# Designing a minibinder for an actinomycete polyketide cyclase family protein

Our target is an actinomycete protein of the polyketide cyclase/dehydrase/lipid transport family.

Target sequence: MTRDSRHISVTIERPAADVYTYAADPSNLPQWAAGLANSAVEFDDGEWVAESPMGRVRVSFARRNDFGVLDHTVTLPSGESVFNPLRVISYGDSCEVVFTVRRRPSMTEAEFDSDADAVSRDLASLKRRCEAH

Our 92-residue minibinder starts as: HRMTRREYWRRKLEEAEKRLEALIEALRNGGGFMRFSQIIPVLEAILSVLSNYVNTERVAYAYSKARETGDPEESIRIVLARVRYVKRLLEQ

Structure prediction before any mutation:
Amino acid sequence: MTRDSRHISVTIERPAADVYTYAADPSNLPQWAAGLANSAVEFDDGEWVAESPMGRVRVSFARRNDFGVLDHTVTLPSGESVFNPLRVISYGDSCEVVFTVRRRPSMTEAEFDSDADAVSRDLASLKRRCEAH
Amino acid sequence: HRMTRREYWRRKLEEAEKRLEALIEALRNGGGFMRFSQIIPVLEAILSVLSNYVNTERVAYAYSKARETGDPEESIRIVLARVRYVKRLLEQ
Repeated sequence: MTRDSRHISVTIERPAADVYTYAADPSNLPQWAAGLANSAVEFDDGEWVAESPMGRVRVSFARRNDFGVLDHTVTLPSGESVFNPLRVISYGDSCEVVFTVRRRPSMTEAEFDSDADAVSRDLASLKRRCEAH
Repeated sequence: HRMTRREYWRRKLEEAEKRLEALIEALRNGGGFMRFSQIIPVLEAILSVLSNYVNTERVAYAYSKARETGDPEESIRIVLARVRYVKRLLEQ
């Protein structure tokens, strides 16, 4: 079993608190998280629910905090879940946003590259969204 | 009045077809919440359902080859083509 991680990052030219507030609001997910662009996000029993091509997907975020932690678990209709570390790190009047992609035991290098590319696109979209006025 | 088993499975295949078509569109605009690794279990579950009606050995082989290249759209299209084939067999 190979345990690899890639830390995909972007610099956003906005204060960390502003980026955190925007990204921590799951109702904003359709604006920057591709694959959810045409989905409504609803709150149900302590979790955020999105209708996706994979079915009903549940997202549970870390409790609101002052440390930039946006770690979240995505639960698929099958009951299988994926934990995504996501951090907003202060950098002066800007911030760095880091999403950690983990390679599963069965993933090929090409599949892992595909996952990393998908995350990179979402972070680029988050940057554009936060930097627009 | 109960739905026949044929009608039930035909409806399941229609649902699978629509889901696969939506996945292709989502992947063209996709990102961290729609990653290839998260789609694999969905595709494999659909292949498992198809094995109740047709031999899936050749499709499973083609699917595994597409996975080796890390091409999520091709992987979906292979499964979609087979869903459409079985759906046509059930239409009469």

The site spans the target's loops around G35 and M54, strands bearing L76, N84 and F99, and a helix carrying E111, D115 and D122. Nothing here is measured: every structure and outcome is a prediction. Each round mutates the best binder so far, the incumbent, and is compared with it.

## Round 1: R67M+P72S

Binder R67 forms a salt bridge with target E111, and binder P72 grazes target S114. The variant underperforms in silico, with no reliable placement. Methionine cannot pair with glutamate, a plausible cost, though removing the proline may matter too.

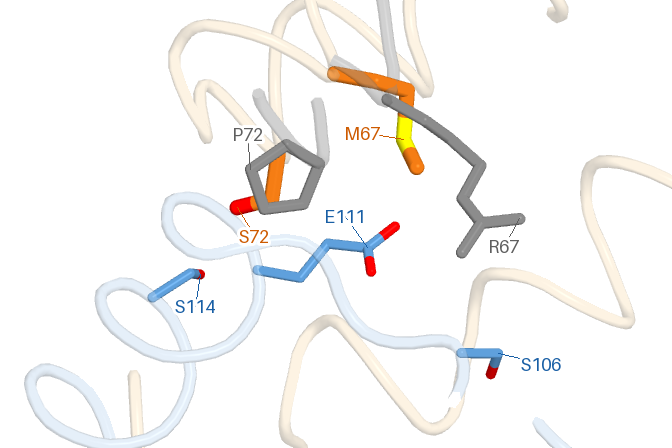
R67M+P72S near target S106, E111 and S114, with old side chains gray, new ones orange and target residues blue. These views use one predicted model apiece and draw its polar contacts as dashes; the description keeps to bonds found in a majority of the models.

## Round 2: G31V+S64K

Loop residue G31 only brushes the target, around A34 and A118; S64, in helix 3, makes no lasting contact. Computed binding goes up sharply, giving us a new incumbent.

V31 rests against target A34 and G35, and binder G32 gains a backbone hydrogen bond to that G35 while losing one to target D122. Binder R19 reaches target M54 and G55. Valine may add nonpolar surface and steady a glycine-rich loop. K64 has no consistent contact, but we cannot separate the two mutations.

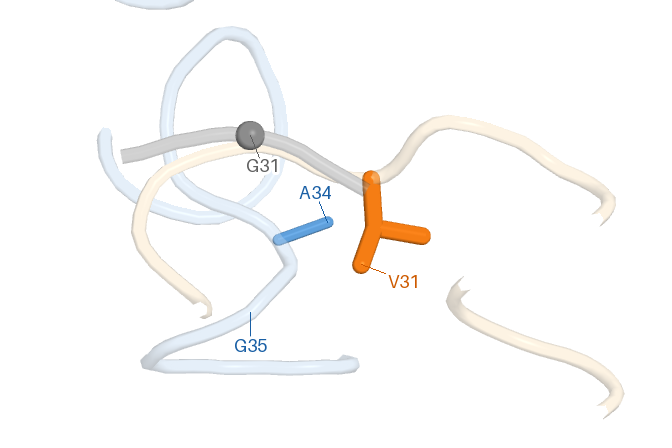
G31V beside target A34 and G35, with the old binder laid onto the new pose.

## Round 3: M34L+I40V

Binder M34 lies against target G35, P53 and M54, while I40 skims target E111. This pair comes out far behind in the prediction, and no convincing pose emerges. Perhaps branched leucine cannot follow the surface as flexible methionine does.

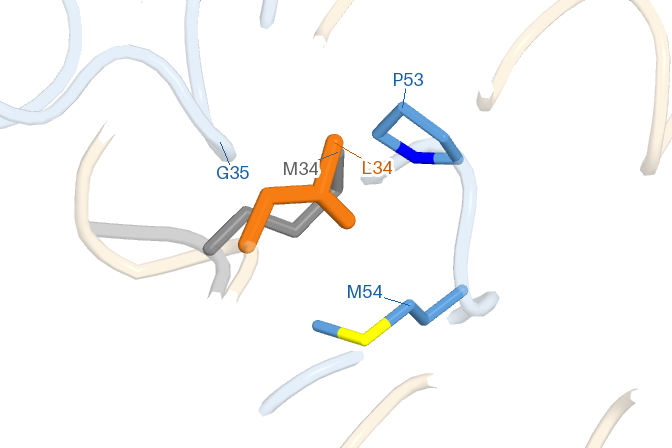
M34L with target G35, P53 and M54.

## Round 4: G32V+Q38L

Binder G32 makes its backbone bond to target G35, and Q38 touches target M54. The modelled interaction gets much weaker.

L38 adds contacts with target V74, L76 and V82, but V32 loses steady contact, and binder F33 leaves target W32 and F99. The loop may need glycine's conformational freedom more than the helix needs extra packing.

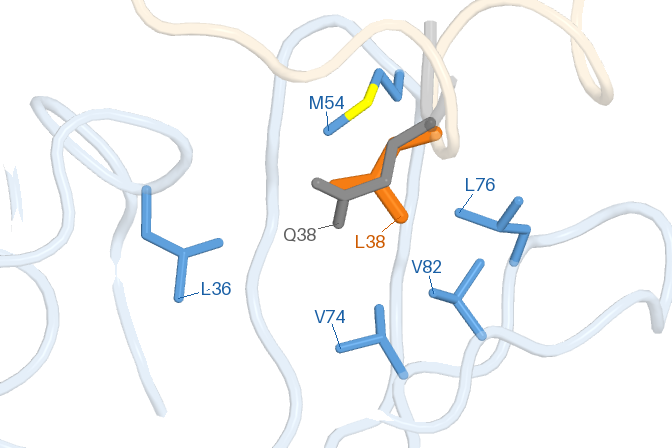
Q38L among target L36, M54, V74, L76 and V82.

## Round 5: R19A+R67M

Binder R19 hydrogen-bonds to the backbone of target S52 and P53 and lies along M54 and G55; R67 pairs with target E111. Replacing both is predicted to destabilize the complex severely, leaving its arrangement uncertain. Neither new side chain can donate those bonds, so two polar anchors probably go at once.

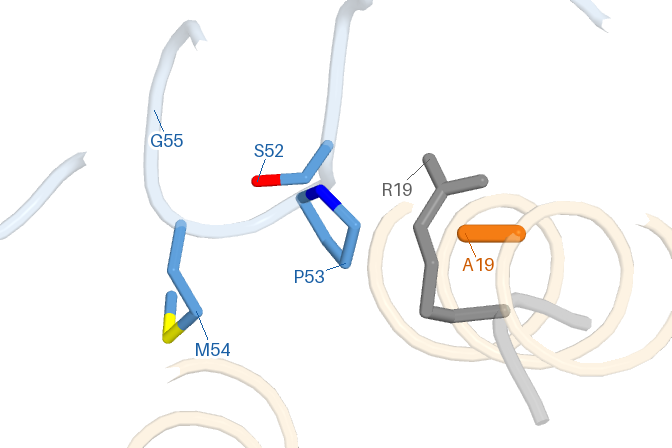
R19A beside target S52, P53, M54 and G55.

## Round 6: F33Y+M34E

Binder F33 nestles among target W32, A33, L36, F99 and D122, and M34 covers target G35, P53 and M54. Computed binding falls steeply, with no dependable pose. A hydroxyl and a charge in largely nonpolar surroundings could each be costly, since both must shed water.

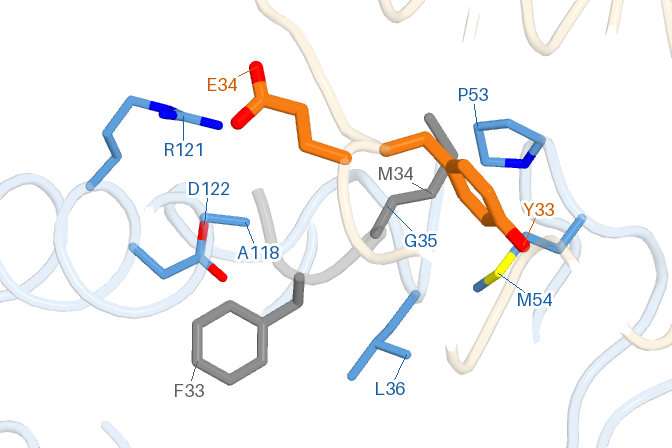
F33Y+M34E laid onto the earlier pose, near target G35, L36, P53, M54 and D122.

## Round 7: F33W+F36V

F33 occupies that same pocket. Binder F36, in helix 2, touches target E111 and S114 and bonds through its backbone to D115. The variant comes out behind in the prediction.

W33 sits instead against target A34, A118 and R121, suggesting that the pocket suits a larger ring poorly. V36 keeps the backbone bond but loses target S114.

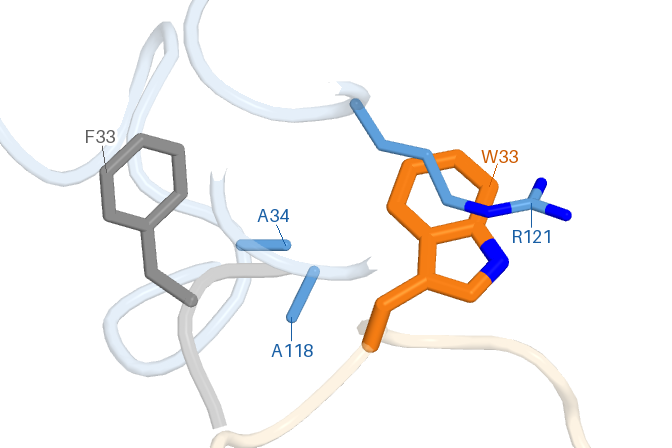
F33W near target A34, A118 and R121, with the old binder laid onto the new pose.

## Round 8: G32V+Q38E

We return to G32, bonded to target G35, and Q38, against target M54. This combination underperforms badly in silico.

E38 still touches target M54, but V32 loses the backbone bond, and binder V31 slips off target G35. Two large losses now share G32V, which points toward it, although it is never tested alone.

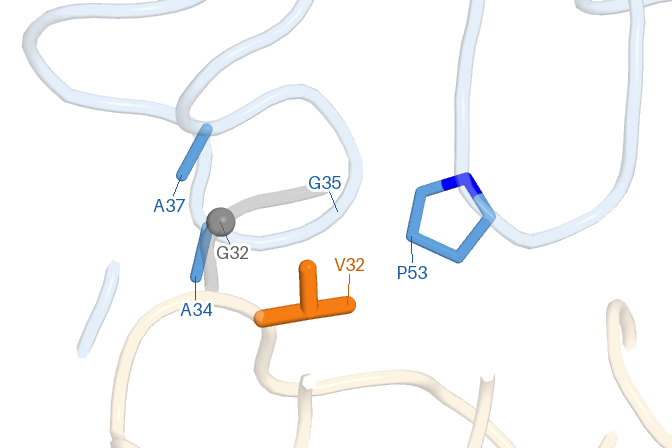
G32V near target A34, G35, A37 and P53, with the old binder laid onto the new pose.

## Round 9: R19N+S37R

R19 holds the target's S52–G55 loop. Binder S37 touches target M107 and hydrogen-bonds to D115 through both backbone and side chain. The modelled interaction weakens greatly, and the binder cannot be placed with confidence. Asparagine may be too short to reach the loop, and arginine too bulky for serine's spot.

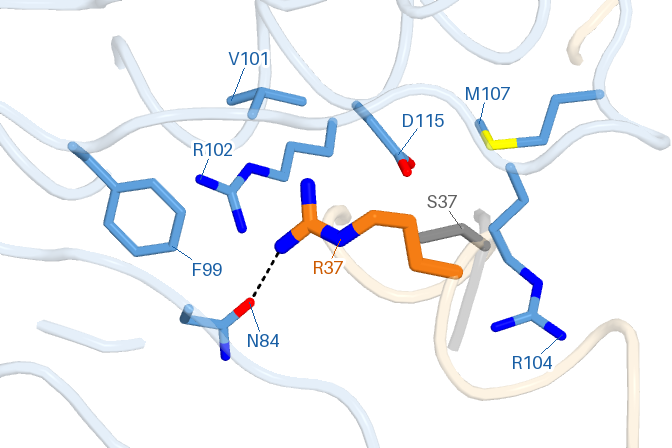
S37R with surrounding target residues, including N84, F99, M107 and D115.

## Round 10: F36L+Q38R

Binder F36 leans on target E111 and S114, and Q38 on target M54. The result lands far behind in the prediction, without a trustworthy pose. Arginine brings charge toward a nonpolar patch and leucine removes a ring; either could contribute.

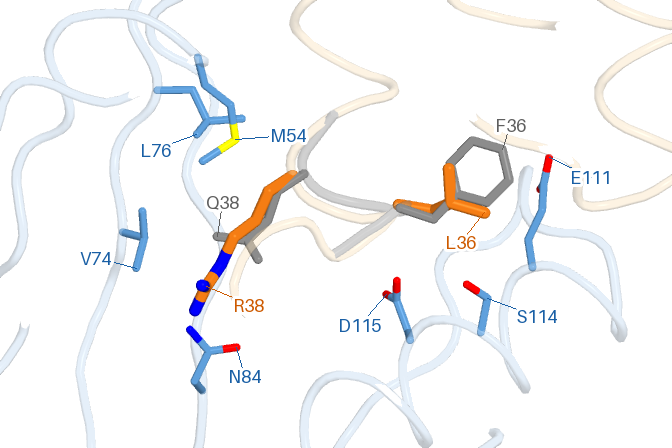
F36L+Q38R near target M54, V74, L76, E111, S114 and D115.

## Round 11: I40V+P41L

In helix 2, I40 lightly touches target E111, and P41 meets target L76 and E80. Computed binding goes up, and this becomes the incumbent.

V40 and L41 keep the same partners, while binder R67 loses some packing against target E111, so the contacts do not explain the gain. Leucine may favor the helix or fit target L76 better, but its share is not isolated.

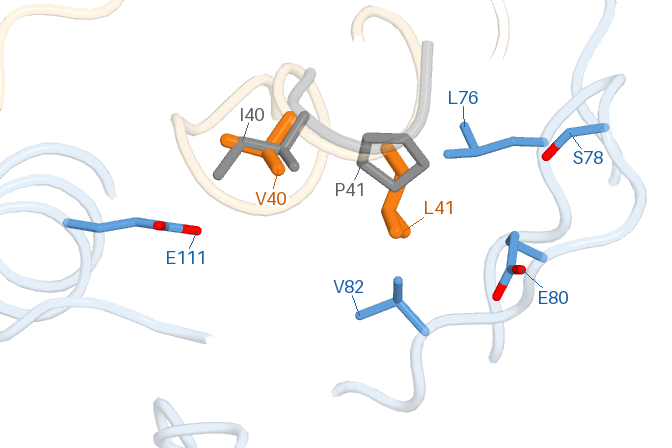
I40V+P41L with target L76, S78, E80, V82 and E111.

## Round 12: F33H+F36A

F33 fills the pocket by target W32 and F99, while F36 covers target E111 and S114. Together, these mutations are predicted to destabilize the complex.

H33 moves to target A118 and R121, and binder V31 and G32 let go of the target's A34–G35 loop. A36 loses target S114. Polar histidine probably suits the pocket less well than phenylalanine.

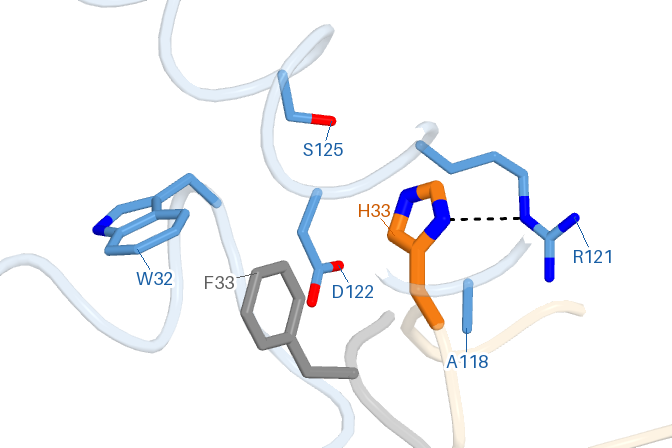
F33H near target W32, A118, R121 and D122, with the old binder laid onto the new pose.

## Round 13: H1N+V31K

Binder H1 has no lasting target contact; V31 sits against target A34 and G35. The modelled interaction becomes far weaker.

N1 stays uninvolved, K31 only grazes valine's partners, and binder G32 and F33 lose contacts too. This suggests that position 31 supports its neighbors best when compact and nonpolar.

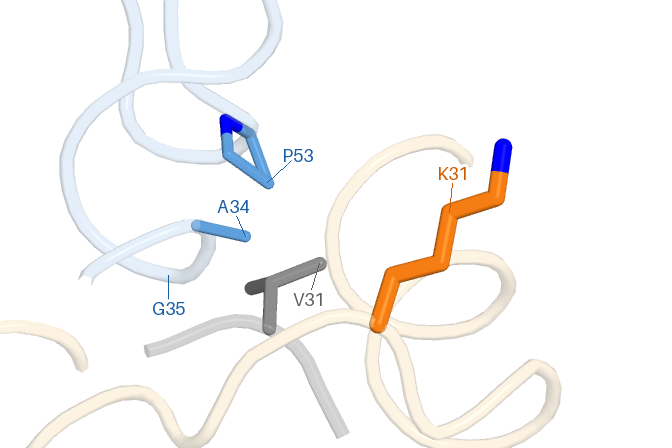
V31K beside target A34, G35 and P53.

## Round 14: A22R+F36A

A22, in helix 1, brushes target P53, and F36 touches target E111 and S114. The pair underperforms in silico.

R22 remains marginal. A36 keeps its backbone bond to target D115 but again loses S114, so the missing ring is a plausible cost. Contacts also shift at binder R19, V31 and F33.

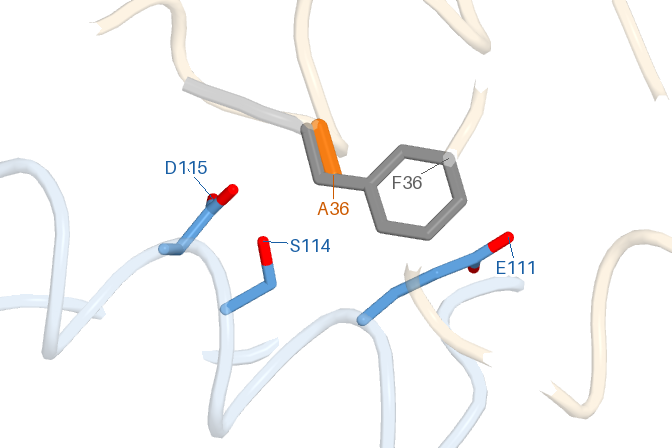
F36A with target E111, S114 and D115.

## Round 15: L13V+L23I

Both lie in helix 1: L13 has no steady target partner, and L23 touches target P53 and M54. Computed binding drops a long way.

V13 and I23 show the same contact pattern, though binder G32 loses its backbone bond and F33 loses target W32. The mutated sites' contacts offer no explanation; two beta-branched residues may unsettle the helix.

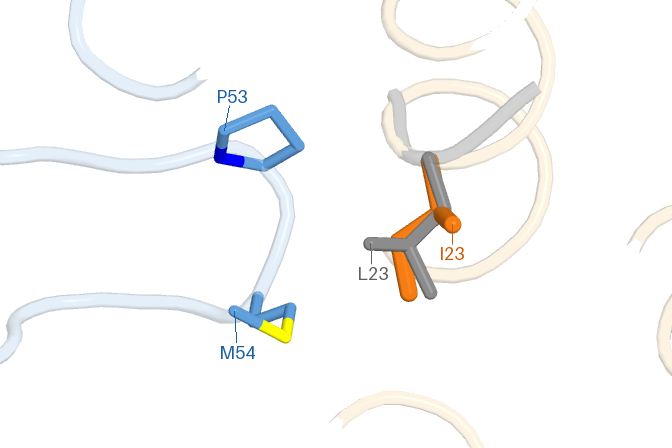
L23I against target P53 and M54.

## Round 16: F33H+V42T

F33 sits in its pocket, and V42, in helix 2, contacts target M54. The variant comes out behind in the prediction.

H33 hydrogen-bonds to target D122 but again shifts to A118 and R121, and binder V31 and G32 lose their hold. T42 merely skims target M54 and L76. The new bond apparently cannot repay the lost nonpolar packing.

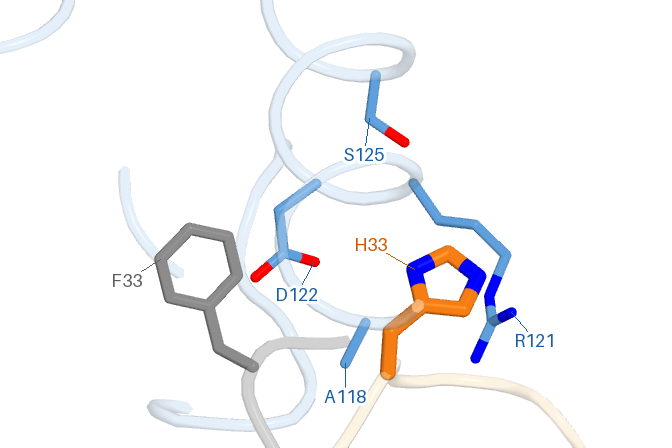
F33H near target A118, R121 and D122, with the old binder laid onto the new pose.

## Round 17: R35Y+T69V

Binder R35 hydrogen-bonds to target N84, touches F99 and forms a salt bridge with D115; T69 grazes target A110. Computed binding is essentially unchanged, and the incumbent stays.

Y35 gives up both polar links but spreads onto target A118 and V119 and hydrogen-bonds to D122. V69 remains peripheral, and binder G70 loses a backbone bond to target S114. Gains and losses appear to balance.

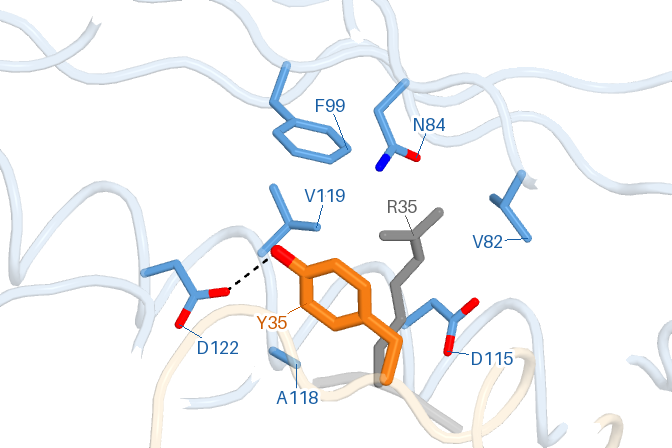
R35Y among target N84, F99, D115, A118, V119 and D122.

## What this target wants

The best design comes from round 11 and carries G31V+I40V+P41L+S64K. It far outperforms the start in silico, with a confidently predicted interface.

Final sequence: HRMTRREYWRRKLEEAEKRLEALIEALRNGVGFMRFSQIVLVLEAILSVLSNYVNTERVAYAYKKARETGDPEESIRIVLARVRYVKRLLEQ

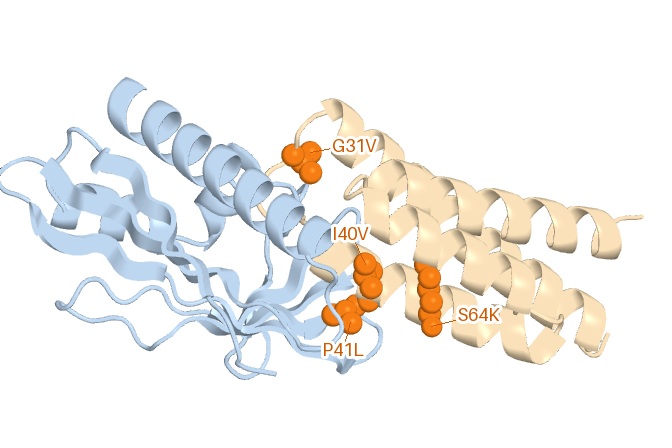
The final complex, target pale blue and binder pale orange, with side chains that differ from the start as orange spheres.

Because mutations come in pairs, individual preferences are inferences. The predictions favor a binder loop with compact, nonpolar V31 against target A34 and G35, glycine at 32 for the backbone bond, F33 in the pocket by target W32 and F99, and M34 against target P53 and M54. Position 35 accepts arginine or, at least alongside T69V, tyrosine.

Around that loop, they favor aromatic F36 and small, polar S37 at target D115, with binder L23, Q38 and V42 around target M54, and L41 at target L76. Long, charged R19 and R67 reach the target's P53 backbone and E111, respectively.

They argue against valine at 32, larger or more polar rings at 33, shrinking 36, shortening 19, and new charges at 31, 34, 37 or 38. Even conservative swaps such as M34L and L23I appear in large predicted losses, and added contacts elsewhere are not expected to make up for a displaced loop.